Student: A helix lysine ringed by binder aspartates stands out on this target, a DUF523 domain-containing protein.

The target: MKKILVSSCLLGAPVRYDGKGQELAHPQITTWQLQGRIMPLCPEVAGGLPIPRAPAEIRHGKVITNDDEDVTAAFRLGAKKALQLCMSHNIRFALLKESSPSCGRNTIYDGSHQGIKVAGMGLTAALLEQNGIKVFSEIQMPALLKALAAC

The starting nanobody: QVQLQESGGGLVQAGSSLRLACAATGSFFSEMFVGWYRQAPGKQRGMVAIIDDDGELAYADSVKGRFTISRDNAKNTVYLQMNSLKPEDTATYYCHAGQEGYGSRDGVAYQYWGQGTQVTVSS

Here is the predicted structure of the unmutated complex.
């Protein structure tokens, strides 16, 4: 069975910037786990960033922390690692955490660090889409399931 | 378990060079990303440079062209060559090594920090 790339925080791993997870409670996750189909990844950690770390948002094409540090290079490295993992394991589908500056598929924060969301994609989500990997967020589970069934 | 020990810090004049080393004990160092972070008083720890297990690099914009990160897996050591040092480079420099859970034996992300080495750059 083909594997699916899944943001580690959606599996409950404590990898978010604040050291918390964001476990998605969905029966399909349990099914995929039992089938051995899940390839977990946190692209921010894969890019070498620590836990915890300063929160970051996309601002004018760069990833900037709430204390104005530019961490774009680390985010790009993590996105590249995600793509390499997909290519080496023939992964064509990803379930990534919505609104993350790395993983957001439909929304991101606007760079103000004021809790404001805008339409956009995180760096990892964008790179995967550009390379033919179909990215869905946790708010798009039915669409993901439909896309997996069409293969 | 991995233990990290930084060395090479000190007090230097602006324009000088220093070479920091992060020596690791333990297994799997060659499979880990390694990075340098720095913390000045009153600031959060900020990224300086990262080298991953494939040798891919990331640098903070403030150090590009002046600092070079490199690794010697045979010696379990990562270096930070710091040239053209400025007073704003004054900080405690920390080595960070880790492995994302997809490559680990138990699926758990591993992270390790050194104790830090002080770099002070006087004008």
């Amino acid at each position: 069975m083909k594997k699916i790339l899944v943001s580690s925080c959606l599996l409950g791993a404590p990898v978010r910037y604040d050291g918390k997870g964001q476990e998605l409670a969905h029966p399909q996750i349990t099914t995929w786990q039992l089938q051995g189909r899940i390839m977990p990844l946190c692209p921010e950690v894969a890019g070498g960033l620590p836990i915890p770390r300063a929160p970051a948002e996309i601002r004018h094409g760069k990833v900037i922390t709430n204390d104005d540090e530019d961490v774009t290079a680390a985010f790009r490295l993590g996105a590249k690692k995600a793509l390499q993992l997909c290519m080496s394991h023939n992964i064509r589908f990803a379930l990534l955490k919505e609104s993350s500056p790395s993983c957001g598929r439909n929304t991101i924060y606007d760079g103000s660090h004021q809790g404001i969301k805008v339409a956009g994609m995180g760096l990892t989500a964008a790179l995967l889409e550009q390379n033919g990997i179909k990215v869905f967020s946790e708010i798009q589970m039915p669409a993901l399931l439909k896309a997996l069934a069409a293969c | 378990q991995v233990q990290l020990q930084e060395s090479g810090g000190g007090l230097v004049q602006a324009g000088s060079s220093l070479r920091l080393a992060c020596a690791a004990t333990g297994s799997f160092f060659s499979e880990m990303f390694v990075g340098w972070y720095r913390q000045a008083p009153g600031k959060q720890r900020g990224m300086v440079a990262i080298i991953d297990d494939d040798g891919e690099l990331a640098y903070a914009d403030s150090v590009k062209g002046r600092f070079t990160i490199s690794r010697d897996n045979a010696k379990n050591t990562v270096y930070l060559q710091m040239n053209s040092l400025k007073p704003e480079d004054t900080a405690t420099y920390y080595c960070h090594a880790g492995q994302e859970g997809y490559g680990s034996r138990d699926g758990v992300a591993y992270q390790y920090w050194g104790q830090g080495t002080q770099v002070t750059v006087s004008s």

Tutor: That is target Lys81, salt-bridged to Asp52, Asp53 and Asp54 in the binder's CDR2. Numbering is sequential along each chain, not by an antibody scheme. All structures and binding outcomes here are predicted, not measured.

Student: Changing the binder's glutamate 56 to aspartate and arginine 105 to serine would impair recognition. True?

Tutor: Not true; predicted recognition improves, and this mutant becomes the running best. In CDR2, the shorter Asp56 still touches target Leu77 and pairs with target Lys80. Position 105 in CDR3 has no lasting contact either way, so the contacts leave the gain unexplained.

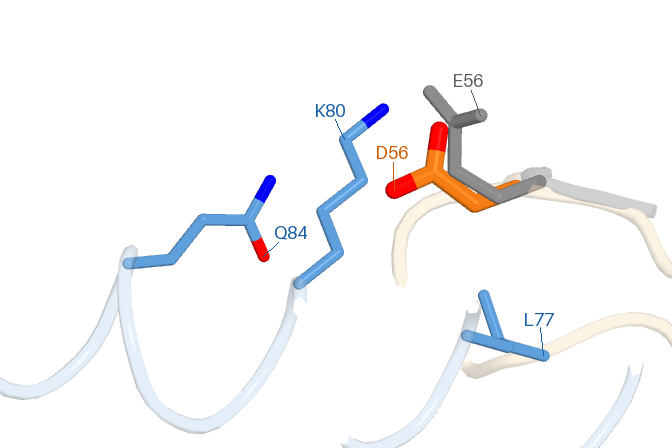
Glutamate 56 to aspartate beside target Leu77, Lys80 and Gln84, with the old side chain gray, the new orange and target residues blue. Dashes in these pictures mark polar contacts in a single prediction; only those that persist from model to model count as bonds in the text.

Student: Does changing isoleucine 50 to tryptophan, aspartate 52 to glutamine and glutamate 100 to tryptophan make association less stable?

Tutor: Yes, far less in the prediction, with no reliable pose. Previously, Ile50 meets target Gly48, Asp52 pairs with target Lys81, and Glu100 hydrogen-bonds to target Ser8 and Cys42. Added bulk and lost charge may both contribute.

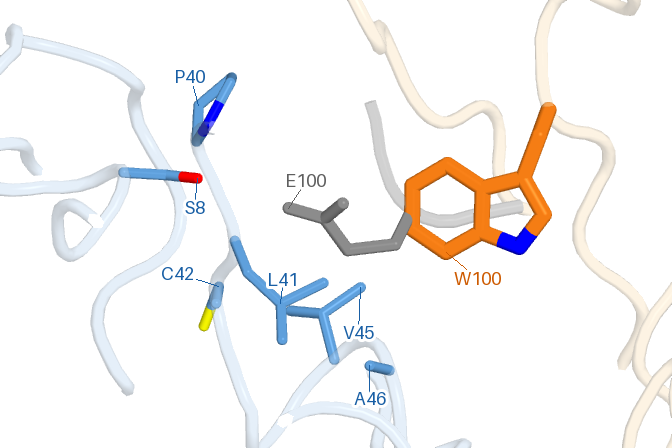
Glutamate 100 to tryptophan, overlaid on the earlier pose, near target Ser8, Cys42 and Val45.

Student: With phenylalanine 33 to tyrosine and isoleucine 50 to aspartate, is the mutant expected to keep, gain or lose binding?

Tutor: It is expected to lose heavily, and its placement is uncertain. Phe33 in CDR1 originally lies against target Val45 and Gly48, and Ile50 against that same glycine. This nonpolar patch probably disfavors polar groups.

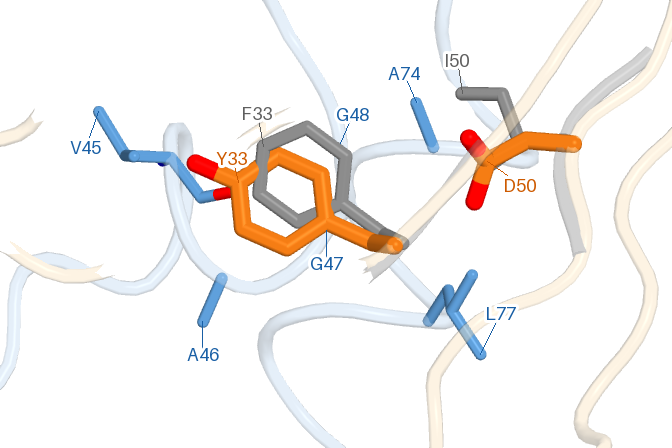
Isoleucine 50 to aspartate and phenylalanine 33 to tyrosine, overlaid on the earlier pose, near target Val45 and Gly48.

Student: Isoleucine 50 to leucine, leucine 57 to valine and tyrosine 102 to isoleucine would impair recognition. True?

Tutor: True, predicted recognition suffers severely, leaving no trustworthy pose. In the running best, Tyr102 touches target Met39 and Leu85 and hydrogen-bonds to target His89, while Leu57 has no regular partner. Losing the tyrosine or reshaping position 50 could be responsible.

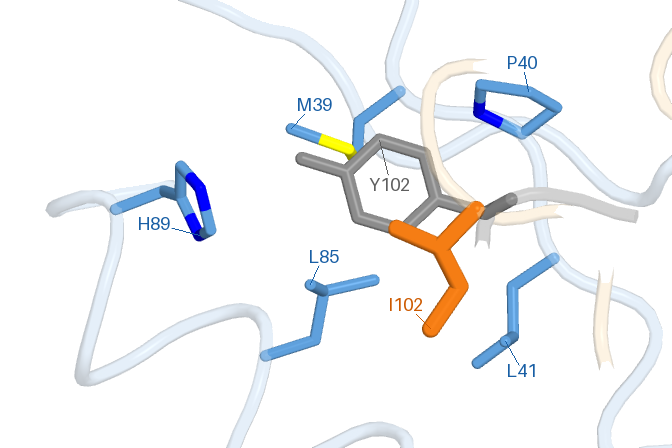
Tyrosine 102 to isoleucine, with target Met39, Leu85 and His89.

Student: Does changing phenylalanine 33, isoleucine 50 and aspartate 54 each to histidine destabilize association?

Tutor: Yes, modelled stability falls sharply, and no clear pose emerges. Polar rings replace the hydrophobic residues over target Gly48 and an acid paired with target Lys81; any could matter.

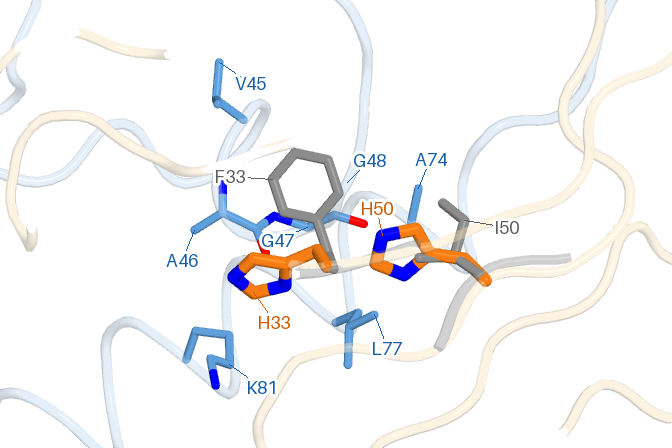
Isoleucine 50 and phenylalanine 33 to histidine, overlaid on the earlier pose, near target Gly48 and Lys81.

Student: Should the glycine 107 to glutamate mutant keep, gain or lose binding?

Tutor: It is predicted to lose binding. Gly107 has no consistent contact, and the glutamate only grazes target Ala13 and Pro14. Contacts appear elsewhere, but Tyr102 leaves target Leu85, suggesting an unhelpful CDR3 rearrangement.

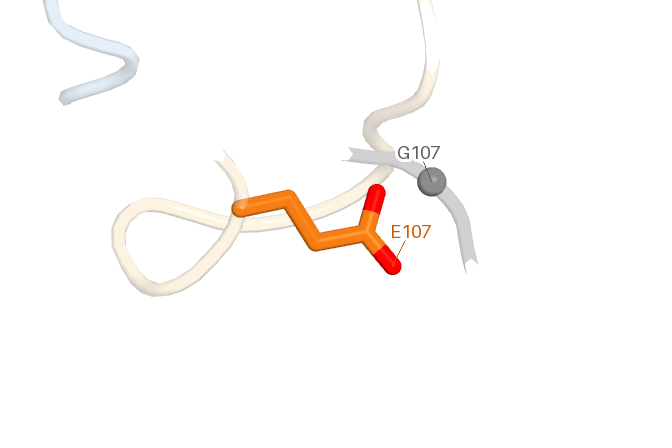
Glycine 107 to glutamate, with the old binder overlaid on the new pose and no target residue near enough to draw.

Student: Glycine 101 to valine would impair recognition. True?

Tutor: Not true; computed recognition improves, making this the running best. Neither residue holds a target contact here, though neighboring Glu100 now hydrogen-bonds to the backbone of target Ala46. Valine may help by stiffening CDR3.

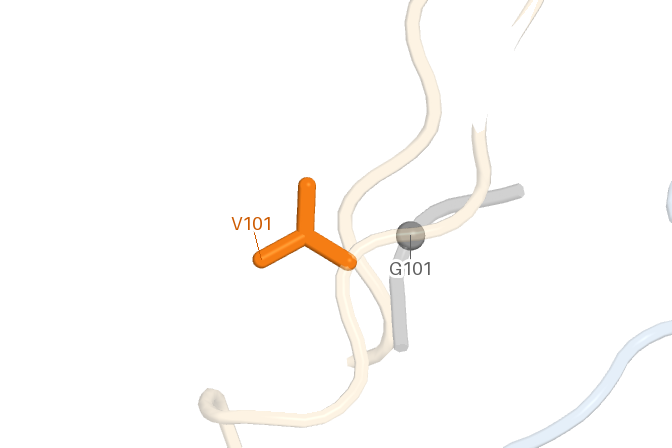
Glycine 101 to valine, with no target residue near enough to draw.

Student: Do glycine 107 to histidine and glutamine 111 to leucine make association less stable?

Tutor: Yes, predicted stability drops steeply. His107 hydrogen-bonds to target Ser8, which glycine merely skims, but Leu111 loses glutamine's hydrogen bond to the backbone of target Ile51. Tyr102 also leaves target Leu85. Such losses apparently outweigh the gains.

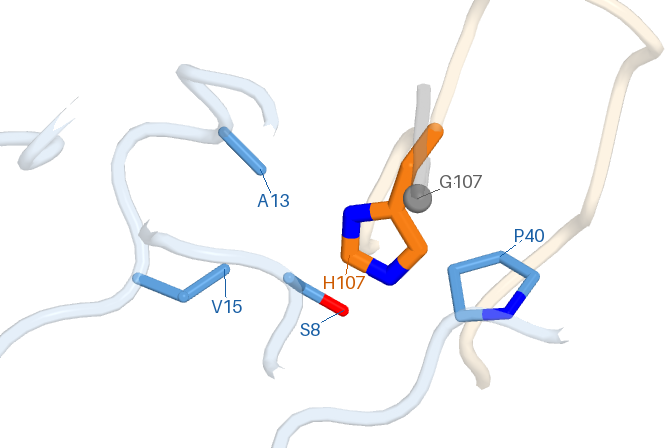
Glycine 107 to histidine, with target Ser8 and Pro40.

Student: With isoleucine 50 to valine and aspartate 53 to tyrosine, is binding kept, gained or lost?

Tutor: A large loss is predicted, without a dependable pose. Ile50 reaches target Gly48 and Leu77 in the running best. Valine may fall short, and tyrosine cannot replace Asp53's salt bridge to target Lys81.

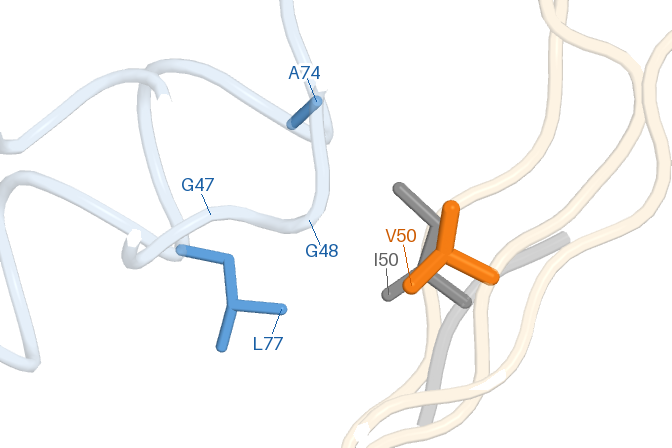
Isoleucine 50 to valine, with target Gly48 and Leu77.

Student: Glutamate 100 to arginine, with tyrosines 102 and 110 to phenylalanine, would impair recognition. True?

Tutor: True, modelled recognition worsens, and the pose shifts. Arg100 loses glutamate's backbone bond to target Cys42 and brings positive charge near target Lys81, which separates from binder Asp53. Phe102 gives up target Leu41 and Leu85, while position 110 stays unengaged. The causes cannot be separated.

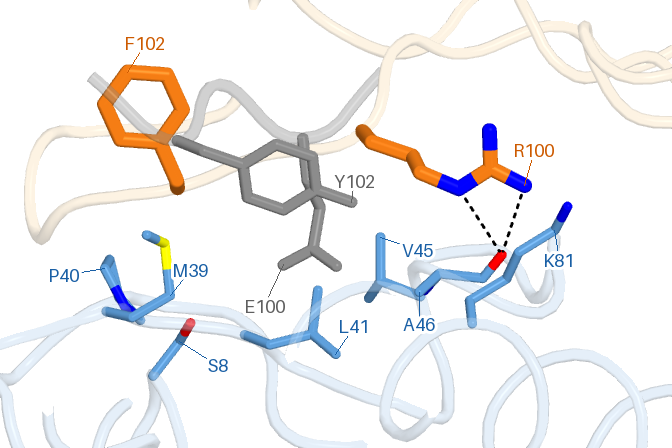
Glutamate 100 to arginine and tyrosine 102 to phenylalanine, with target Leu41, Ala46 and Lys81.

Student: Do glycine 98 to leucine, glutamate 100 to arginine and alanine 109 to valine destabilize association?

Tutor: No, predicted association becomes more stable, and all three edits enter the running best. Leu98 covers target Val45 and Gly48, which glycine does not, and Val109 firms up alanine's faint contact with that valine. Binder Phe33 moves to target Ala46 and Lys81. Arg100 now has no persistent contact, so added hydrophobic coverage plausibly outweighs glutamate's lost hydrogen bonds.

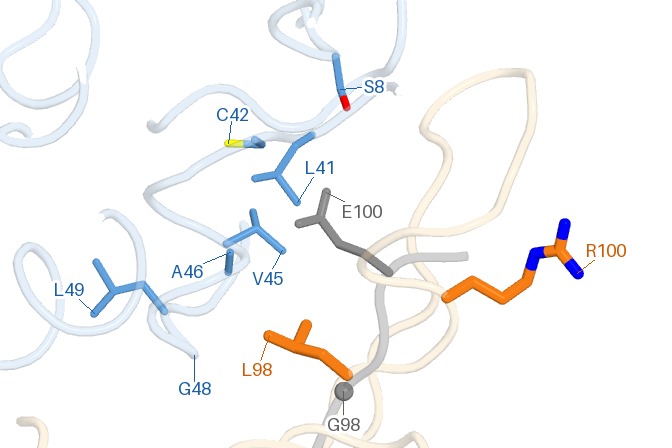
Glutamate 100 to arginine and glycine 98 to leucine, with target Cys42, Val45 and Gly48.

Student: Would phenylalanine 33 to threonine, glutamine 99 to leucine and valine 108 to isoleucine keep, gain or lose binding?

Tutor: Expected binding stays about the same, and the running best stands. Thr33 only brushes the target, where phenylalanine rests on its Ala46 and Lys81. Ile108 sits more firmly against target Ala13, perhaps compensating. Position 99 remains uninvolved.

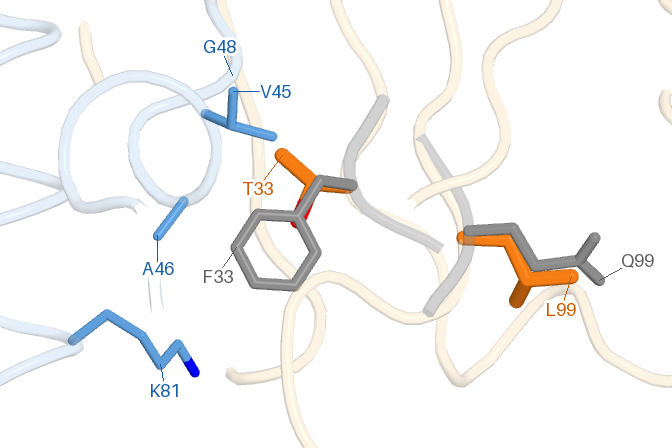
Phenylalanine 33 to threonine and glutamine 99 to leucine, with target Ala46, Gly48 and Lys81.

Student: Aspartate 106 to leucine would impair recognition. True?

Tutor: True, predicted recognition declines. Both residues only graze target Leu11 and Ala13, so the effect may be indirect: Ile50 loses target Leu77, and Asp56 loses a hydrogen bond to target Gln84.

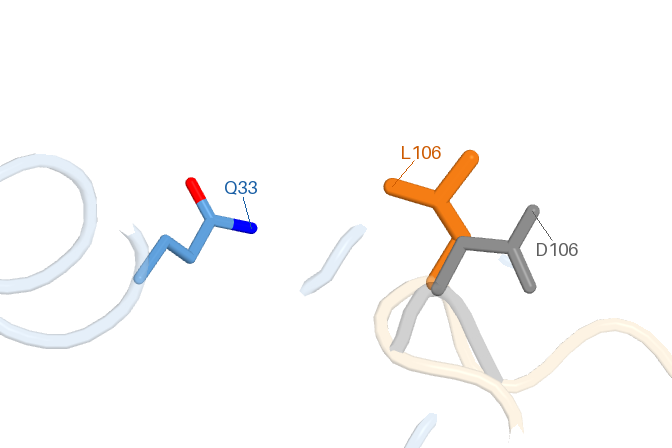
Aspartate 106 to leucine, with target Gln33.

Student: Do phenylalanine 33 to glutamate and aspartate 52 to valine make association less stable?

Tutor: Yes, computed stability falls greatly. Glu33 trades target Ala46 and Lys81 for target Gly48. Val52 touches target Leu77 but cannot pair with the lysine, and binder Asp54 lets go too. Breaking the acidic cluster is a likely cause.

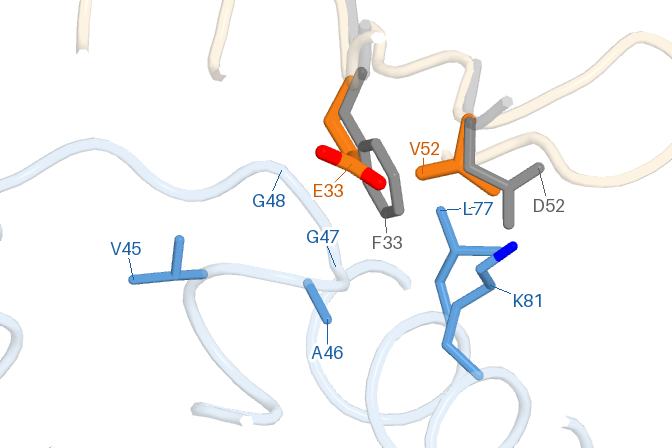
Phenylalanine 33 to glutamate and aspartate 52 to valine, with target Gly48, Leu77 and Lys81.

Student: Is aspartate 52 to glutamate expected to keep, gain or lose binding?

Tutor: A large loss is expected, with no credible pose. Asp52 pairs with target Lys81, and glutamate keeps the charge, so its extra length probably fits poorly.

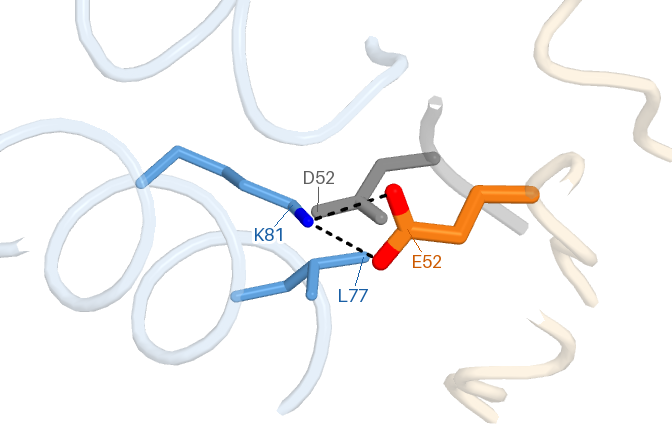
Aspartate 52 to glutamate, with target Leu77 and Lys81.

Student: Which design is best overall?

Tutor: The one carrying Asp56, Leu98, Arg100, Val101, Ser105 and Val109. Its predicted binding is far better than the start's, with a confidently modelled interface.

Its sequence: QVQLQESGGGLVQAGSSLRLACAATGSFFSEMFVGWYRQAPGKQRGMVAIIDDDGDLAYADSVKGRFTISRDNAKNTVYLQMNSLKPEDTATYYCHALQRVYGSSDGVVYQYWGQGTQVTVSS

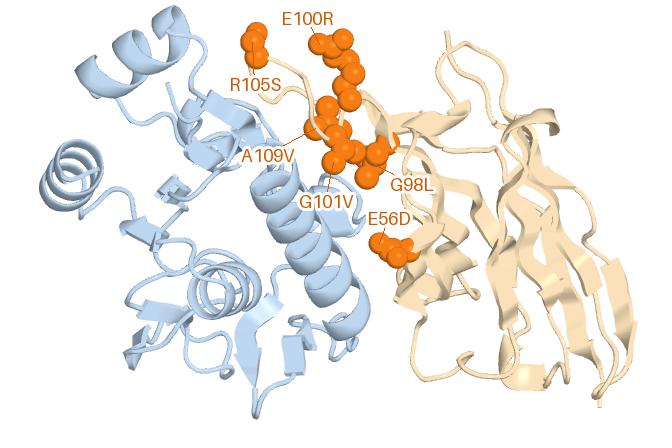
The final complex, with the target pale blue, the binder pale orange and side chains differing from the start as orange spheres.

Student: What does this target want from a binder?

Tutor: The predictions favor an acidic CDR2, with aspartates 52 to 54 around target Lys81 and Asp56 at target Lys80. They favor hydrophobic cover for target Val45 through Gly48, from binder Ile50, Leu98, Val101 and Val109, with Tyr102 against target Leu85. Binder Tyr37, His96, Gln111 and Trp113 surround target Pro50, the tyrosine and glutamine also hydrogen-bonding to nearby target backbone.

They disfavor lengthening binder Asp52, leucine at 106 and glutamate at 107. Replacing Ile50 also looks risky: every such mutant fares far worse, although each carries other edits too.